Mutations in a minibinder against a DivIVA domain-containing protein

The target is a DivIVA domain-containing protein from Eubacteriales.

Target sequence: MDRTKETLNRAAFRTRGRWYLAVEVDDFLDELAVSLEEDTRETEELGEKVRTLRQEKAQLERELKESKNQLERWKEQSTEERQRRVCQELEQERDQLIQDIKALRQFRENFRDAVAQDAERLIQQMEELTSPKLL

Starting sequence of the 73-residue minibinder: SNYKLELLAFMLKEMKEIRRKNPKVPPPSDKELQKKVIEAIKSGKSVKEVKALIKKFNDPQSILNVAKELANM

Folding the sequences together gives this model.
Amino acid sequence: MDRTKETLNRAAFRTRGRWYLAVEVDDFLDELAVSLEEDTRETEELGEKVRTLRQEKAQLERELKESKNQLERWKEQSTEERQRRVCQELEQERDQLIQDIKALRQFRENFRDAVAQDAERLIQQMEELTSPKLL
Amino acid sequence: SNYKLELLAFMLKEMKEIRRKNPKVPPPSDKELQKKVIEAIKSGKSVKEVKALIKKFNDPQSILNVAKELANM
């Protein structure tokens, strides 16, 4: 548009009587045609550039959406991994407590058995002291 | 932008046609029609409607005046 506007704004024709010189009018119309062709070409080039940029924008928007989806999947995966790790730690602690309980139960049983054996010996000793043979 | 370029190309065509038909005697300038064309452009009339108005000119100077005003909008 700039070339066409400048050409139009420069238009000044000499008159010959009540009309412009035909050569000047014809020369101006040819100049205007060149200016219009150049401005039309430039507008077409800008339109192509806009089309290309719109395509690039659309591609970048798709890539951004993919990146956001990948980040969301990564966050979900990382959360699942943390939960799994905590569960494993709790299972290990549970298993250790189970072993500790088993060990304490075994100690209790050994202690009970030891006390029961001592109690039997004492009862047997008391029976020997009151036996009719002692007499 | 395509609107202005299309109208300017049509105005060039019409100026050349009028110049071909009337090489020696200029017709009178029609300022009322110039205003009508400019008002139609400003009000957003279609290219077809504006072209119909432009065809009513009998002198290239009137078309040139409209072209100047359109180019400066």
């Amino acid at each position: 548009m700039d070339r066409t506007k400048e050409t139009l704004n420069r238009a000044a024709f000499r008159t010959r009587g009540r009309w412009y010189l035909a050569v000047e009018v014809d020369d101006f119309l040819d100049e205007l045609a060149v200016s219009l062709e150049e401005d039309t070409r430039e507008t077409e080039e800008l339109g192509e550039k806009v089309r290309t940029l719109r395509q690039e924008k659309a591609q970048l928007e798709r890539e951004l959406k993919e990146s956001k989806n990948q980040l969301e999947r990564w966050k979900e995966q990382s959360t699942e991994e943390r939960q799994r790790r905590v569960c494993q730690e709790l299972e290990q602690e549970r298993d250790q407590l189970i072993q500790d309980i088993k060990a304490l139960r075994q100690f209790r049983e050994n202690f009970r058995d030891a006390v029961a054996q001592d109690a039997e010996r004492l009862i047997q000793q008391m029976e020997e002291l009151t036996s009719p043979k002692l007499l | 932008s395509n609107y202005k370029l299309e109208l300017l190309a049509f105005m060039l065509k019409e100026m050349k046609e009028i110049r071909r038909k009337n090489p020696k005697v200029p017709p009178p300038s029609d300022k009322e029609l110039q205003k009508k064309v400019i008002e139609a452009i400003k009000s957003g009339k279609s290219v077809k409607e504006v072209k119909a108005l432009i065809k009513k000119f009998n002198d290239p100077q009137s078309i040139l005046n409209v072209a100047k005003e359109l180019a400066n909008m």

All structures and outcomes described here are model predictions, and none is an experimental measurement.

When P23A and L64H are introduced into the starting binder, predicted binding is greatly weakened. Originally, binder L64 in helix 4 rests against target F28, while binder loop residue P23 only grazes target W19. The mutant cannot be placed reliably on the target. A polar histidine may be a poor partner for the nonpolar ring that leucine covered, although the effects of the two mutations cannot be separated. Neither is kept.

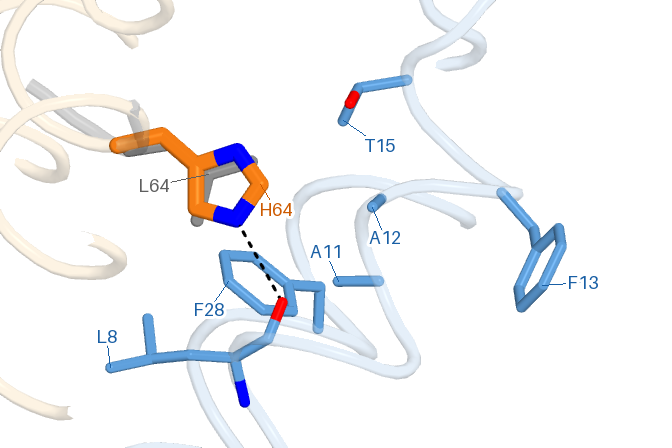
Binder mutation L64H, with the old side chain in gray, the new one in orange, and target residues including L8, F13 and F28 in blue. Only one of the repeated predictions is pictured each time, with dashes for its possible hydrogen bonds; some don't hold up in repeat predictions, and the text doesn't count them.

For the binder carrying L5H and K24W, modelled association is disfavored relative to the starting design. In helix 1, binder L5 lies against target M1 and T43, whereas H5 meets target L36 and hydrogen bonds to target T40. Binder L12 also loses target L36, and loop position 24 only brushes target W19 with either side chain. The new hydrogen bond apparently does not repay the lost nonpolar packing, and both mutations are dropped.

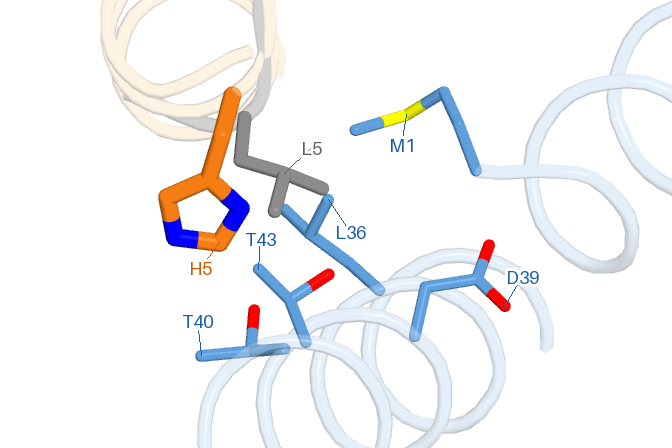
Binder mutation L5H with target M1, L36, T40 and T43.

The next mutant carries A71I, and its predicted affinity is much worse. Binder A71, near the end of helix 4, sits against target K5; with isoleucine there, no dependable bound arrangement emerges. Isoleucine branches close to the backbone, which may suit neither the helix nor this close approach to the target. Alanine stays.

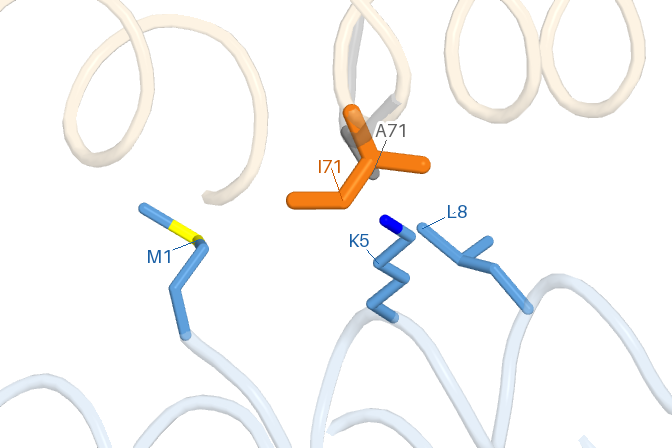
Binder mutation A71I with target M1, K5 and L8.

With L12F, K24S and P27W, the modelled complex seems far more loosely bound. Binder L12 had nestled among target L29, L32, A33 and L36, while binder K24 and P27 made little or no contact. The mutant's position is too uncertain to assign contacts. A rigid ring fitting badly into the leucine's hydrophobic site is a plausible cause, though the loop mutations may contribute. All three are discarded.

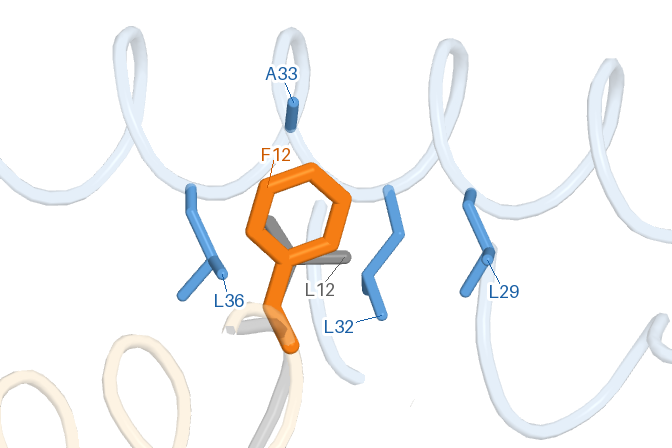
Binder mutation L12F, with the mutant laid onto the earlier design's pose, beside target L29, L32, A33 and L36.

For the R19L, P23W and N72T mutant, the computed result is a large loss of binding relative to the starting design. Binder R19 had formed a salt bridge with target D26 and lain along target A22 and V25. Binder N72 had hydrogen bonded to target N9, and binder P23 had skimmed target W19. No reliable complex is obtained. Leucine cannot form the salt bridge and threonine may not reach the hydrogen bond partner, but no single mutation can be blamed, and none is retained.

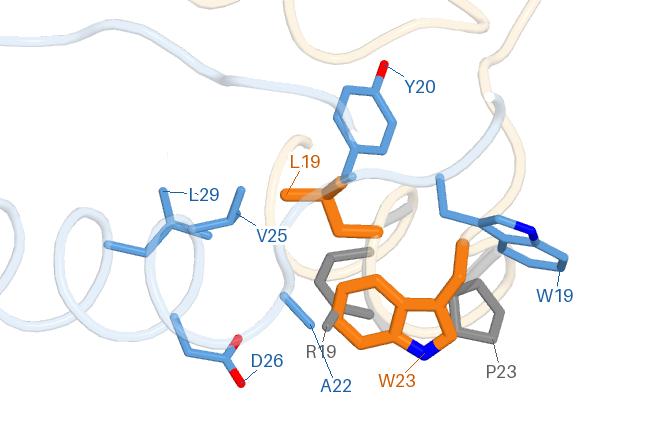
Binder mutations R19L and P23W with target W19, A22, V25 and D26.

Predicted affinity with Q61F shows an improvement over the starting design. Binder Q61 in helix 4 has no persistent contact, whereas F61 reaches target F13 and V25. The gain probably comes from covering a hydrophobic patch that the polar glutamine left unused. This mutant becomes the best design so far.

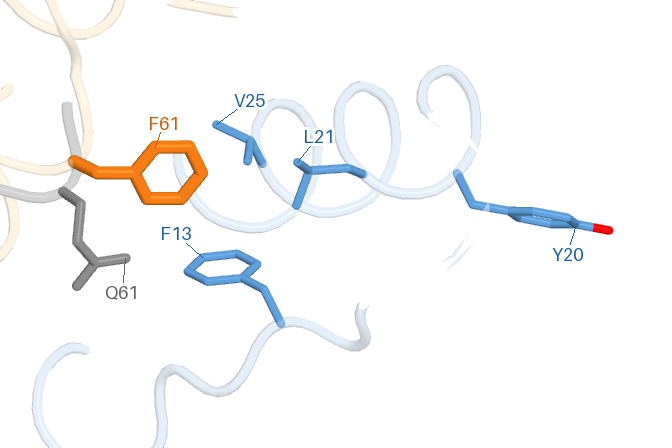
Binder mutation Q61F with target F13, Y20, L21 and V25.

When K16R is introduced into the best design so far, predicted binding is essentially unchanged. At this helix 1 position, both lysine and arginine lie against target L29 and form a salt bridge with target D30. One long, positive side chain seems to serve as well as the other, and the mutation is not adopted.

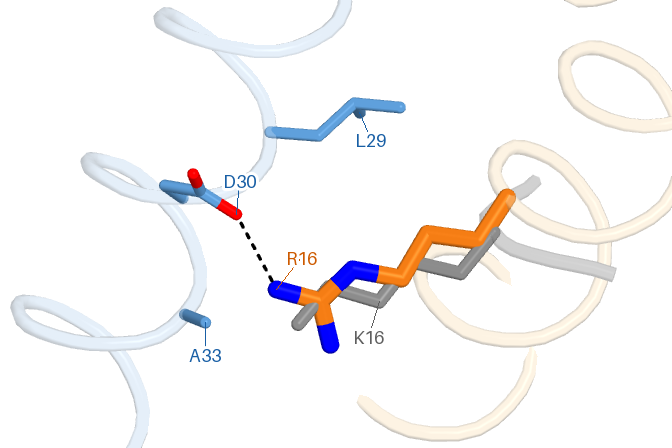
Binder mutation K16R with target L29, D30 and A33.

For the binder carrying A9K, K16R and E69I, computed association is on par with the best design so far. Binder K9 in helix 1 leans on target L36, which alanine scarcely reached, and binder N72 gains contact with target K5. Binder R16 repeats the lysine's interactions, and position 69 in helix 4 remains without a steady partner. The added contacts bring no evident benefit, and the mutant is set aside.

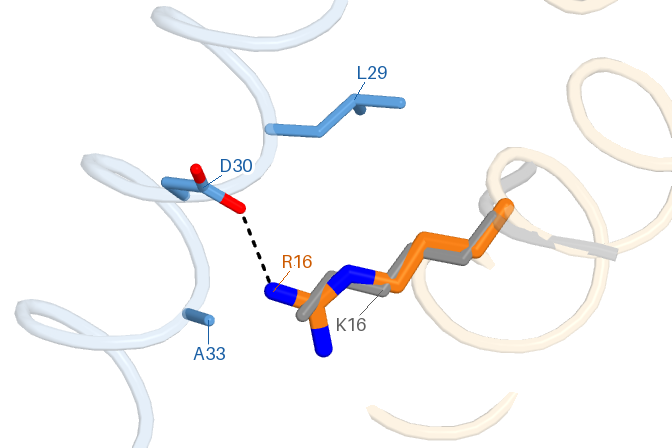
Binder mutation K16R beside target L29, D30 and A33.

The next mutant combines A9K, K16R and F61M, and its predicted affinity is improved. Binder M61 keeps target F13 and V25 and adds target Y20. Binder K9 meets target L36 and hydrogen bonds to target T40, while binder R16 keeps its salt bridge but leaves target L29. Binder L12 loses target L32. The loop also engages: binder K24 settles on target W19, and binder V25 contacts target A22 and forms a backbone hydrogen bond with target Y20.

Comparison with the preceding mutant points to F61M, whose flexible side chain may let the loop approach. However, position 69 also differs, and methionine is not tested alone. All three mutations are carried forward.

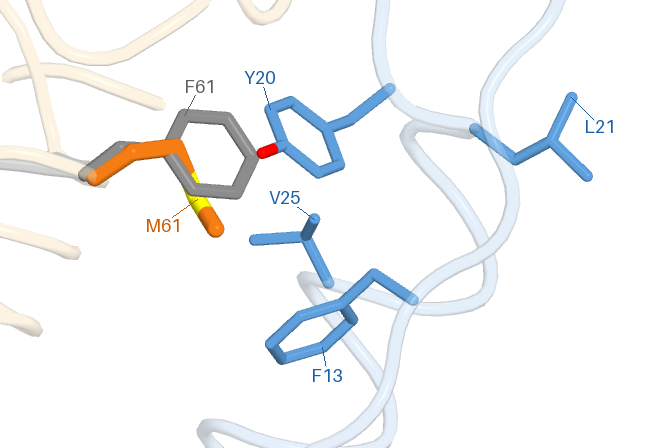
Binder mutation F61M with target F13, Y20, L21 and V25.

With V25I, P26L and A67I, the predicted complex seems much more loosely bound. Binder I25 loses the valine's backbone hydrogen bond and its packing against target Y20, A22 and V25, and merely grazes target W19. Binder L26 gives up the proline's contact with target W19 and only brushes target Y20. Position 67 still meets target L8, but binder K9 loses its hydrogen bond, and binder L12 and A71 lose target L29 and K5, respectively. The added bulk may collectively unseat the loop and shift the helices. None of these mutations is kept.

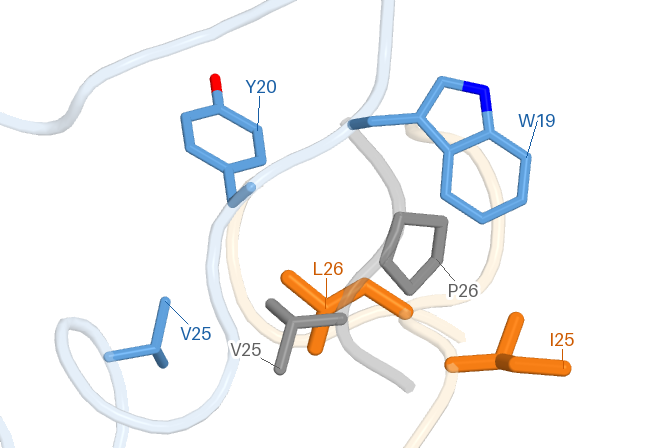
Binder mutations V25I and P26L, with the old binder laid onto the new pose, beside target W19, Y20 and V25.

For the A71W mutant, the computed result is a loss of binding relative to the best design so far. Alanine touched only target K5, while tryptophan spreads over target M1, T4, K5 and L8. Meanwhile, binder L8 trades target M1 for T4, binder A67 loses target L8, and binder K9 loses its hydrogen bond to target T40. The large ring appears to make its contacts at the expense of existing ones, so alanine remains.

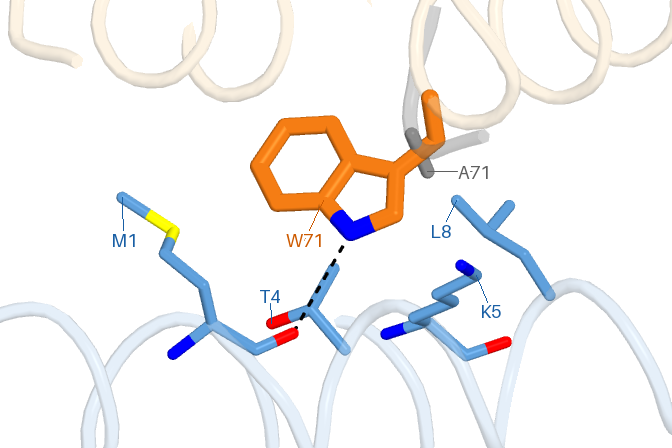
Binder mutation A71W with target M1, T4, K5 and L8.

Predicted affinity with K24M shows no real departure from the best design so far. Both side chains lie against target W19, suggesting that this loop contact uses the nonpolar length of the side chain and does not need the charge. Lysine is retained.

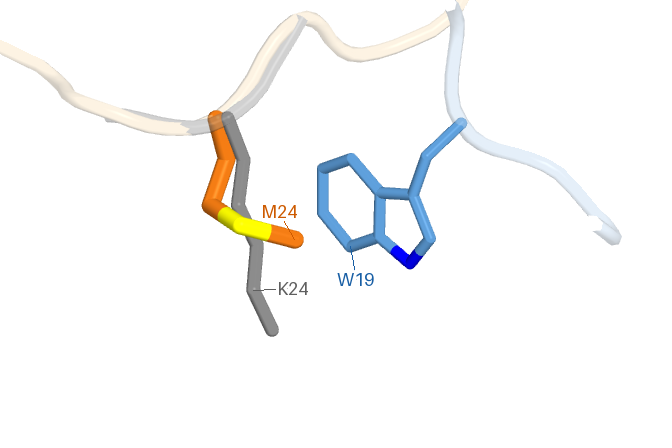
Binder mutation K24M with target W19.

When R16F is introduced, modelled binding stays about the same. Binder F16 exchanges the salt bridge with target D30 for packing against target L29. Binder L12 regains target L32, while binder K9 loses target T40. Nonpolar gains may roughly offset polar losses, and arginine stays.

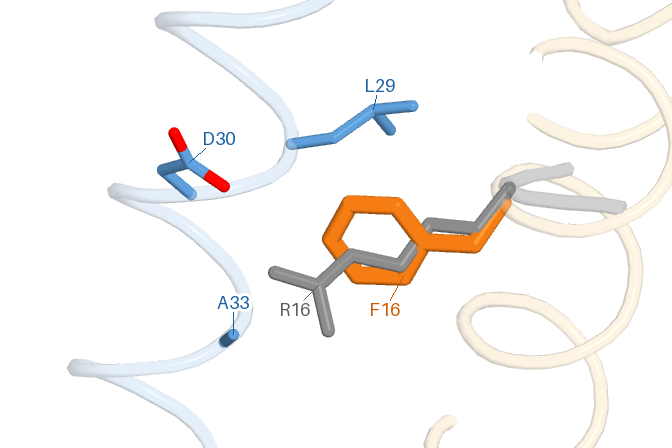
Binder mutation R16F with target L29, D30 and A33.

For the binder carrying K4Y, predicted association matches that of the best design so far. Near the start of helix 1, tyrosine contacts target M1 just as lysine does. The ring finds no additional partner, and the mutation is not carried forward.

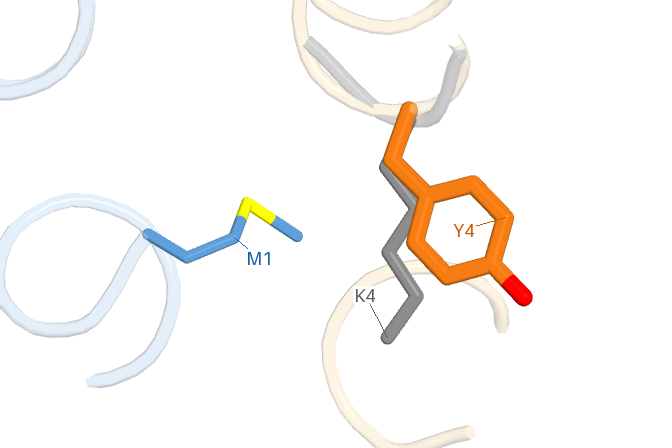
Binder mutation K4Y with target M1.

The next mutant pairs K9W with P26G, and its expected affinity is improved. Binder W9 preserves the contact with target L36 and the hydrogen bond to target T40, and now lies against target E37 instead of packing against T40. Tryptophan may suit this site because it offers both a broad nonpolar face and a hydrogen bond donor. Binder G26 loses the proline's packing against target W19 and only skims target R18, W19 and Y20, though its flexibility could ease the loop's fit. Their contributions are not separated, and both enter the best design so far.

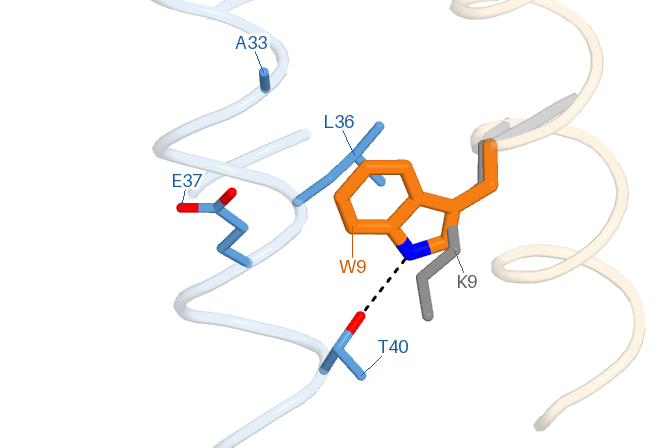
Binder mutation K9W with target A33, L36, E37 and T40.

With R16V, P27A and A67S, the modelled complex seems about as tightly bound. Binder V16 loses the salt bridge and scarcely reaches target L29. Binder A27 replaces proline's packing against target R18 with a backbone hydrogen bond, and binder S67 still meets target L8. Binder L12 and P28 gain target L32 and Y20, respectively, and the packing of binder R19 shifts from target V25 to D26. These changes appear to balance, and the mutant is not adopted.

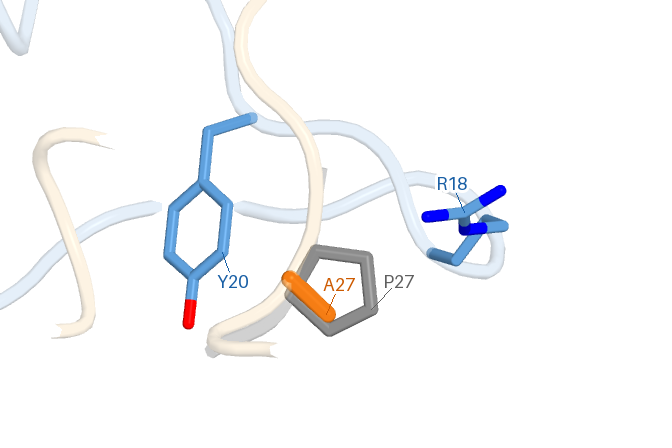
Binder mutation P27A with target R18 and Y20.

For the K4L, P27F and A71L mutant, the computed result is parity in binding with the best design so far. Binder F27 adds target T15 and Y20 to the contact with R18, and binder L71 adds target T4 and L8 to the contact with K5. However, binder L4 nearly loses target M1, and among other shifts, binder L12 and K68 lose target L36 and N9, respectively. The larger side chains seem to redistribute contact without a net benefit, and none of the mutations is kept.

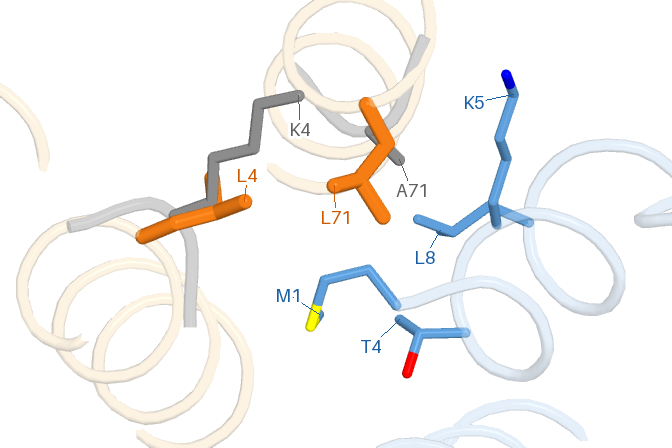
Binder mutations A71L and K4L with target M1, T4, K5 and L8.

Predicted affinity with L64I shows no appreciable change from the best design so far. Isoleucine, like leucine, sits against target F13 and F28, so this aromatic patch appears to accept either aliphatic shape. Leucine is retained.

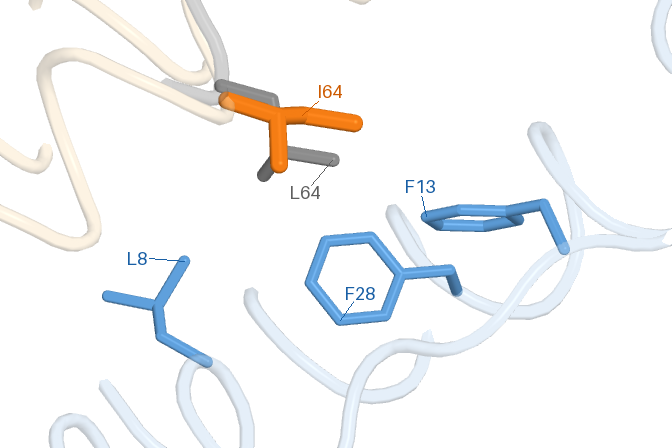
Binder mutation L64I with target L8, F13 and F28.

The best design overall carries A9W, K16R, P26G and Q61M relative to the start. It is predicted to bind far better than the starting design, and its interface is modelled with confidence.

Final sequence: SNYKLELLWFMLKEMREIRRKNPKVGPPSDKELQKKVIEAIKSGKSVKEVKALIKKFNDPMSILNVAKELANM

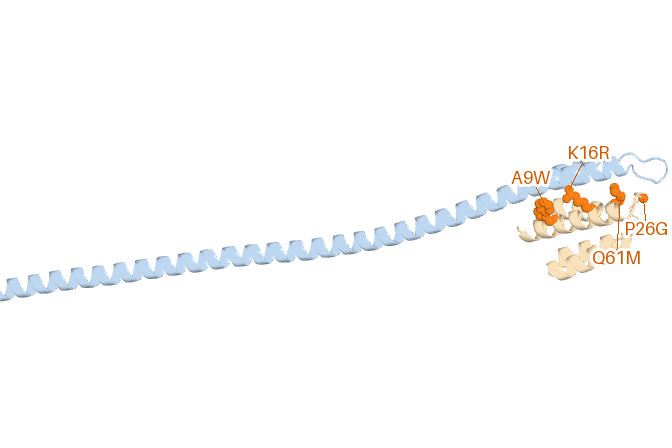
The whole final complex, with the target in pale blue, the binder in pale orange, and side chains that differ from the start as orange spheres.

The predictions favor a binder that covers this target's hydrophobic surface with two helices and a loop. In helix 1, binder L5, L8, L12 and M15 supply nonpolar side chains for a surface that includes target M1, L29, A33 and L36. Binder W9 extends it while hydrogen bonding to target T40, and binder R16 and R19 pair with target D30 and D26, although the salt bridge at position 16 appears replaceable. In helix 4, the predictions favor a hydrophobic residue at 61, methionine in the best design, and leucine or isoleucine at 64, together facing target F13, Y20 and F28. A small A71 and a hydrogen bond from binder N72 to target N9 complete that side. In the loop, binder V25 pairs with the backbone of target Y20, and glycine is accommodated next to it. Binder positions 4 and 24 tolerate tyrosine and methionine, respectively, without gain.

The predictions disfavor isoleucine and tryptophan at binder position 71, although leucine is tolerated in one combination, so size alone is not the explanation. Evidence from combined mutations, which is less certain, also argues against histidine at 5 or 64, phenylalanine at 12, replacing R19 and N72 together, and enlarging 25, 26 and 67 together. Added contacts seem most useful when they cover unused nonpolar surface and leave the existing interface largely in place.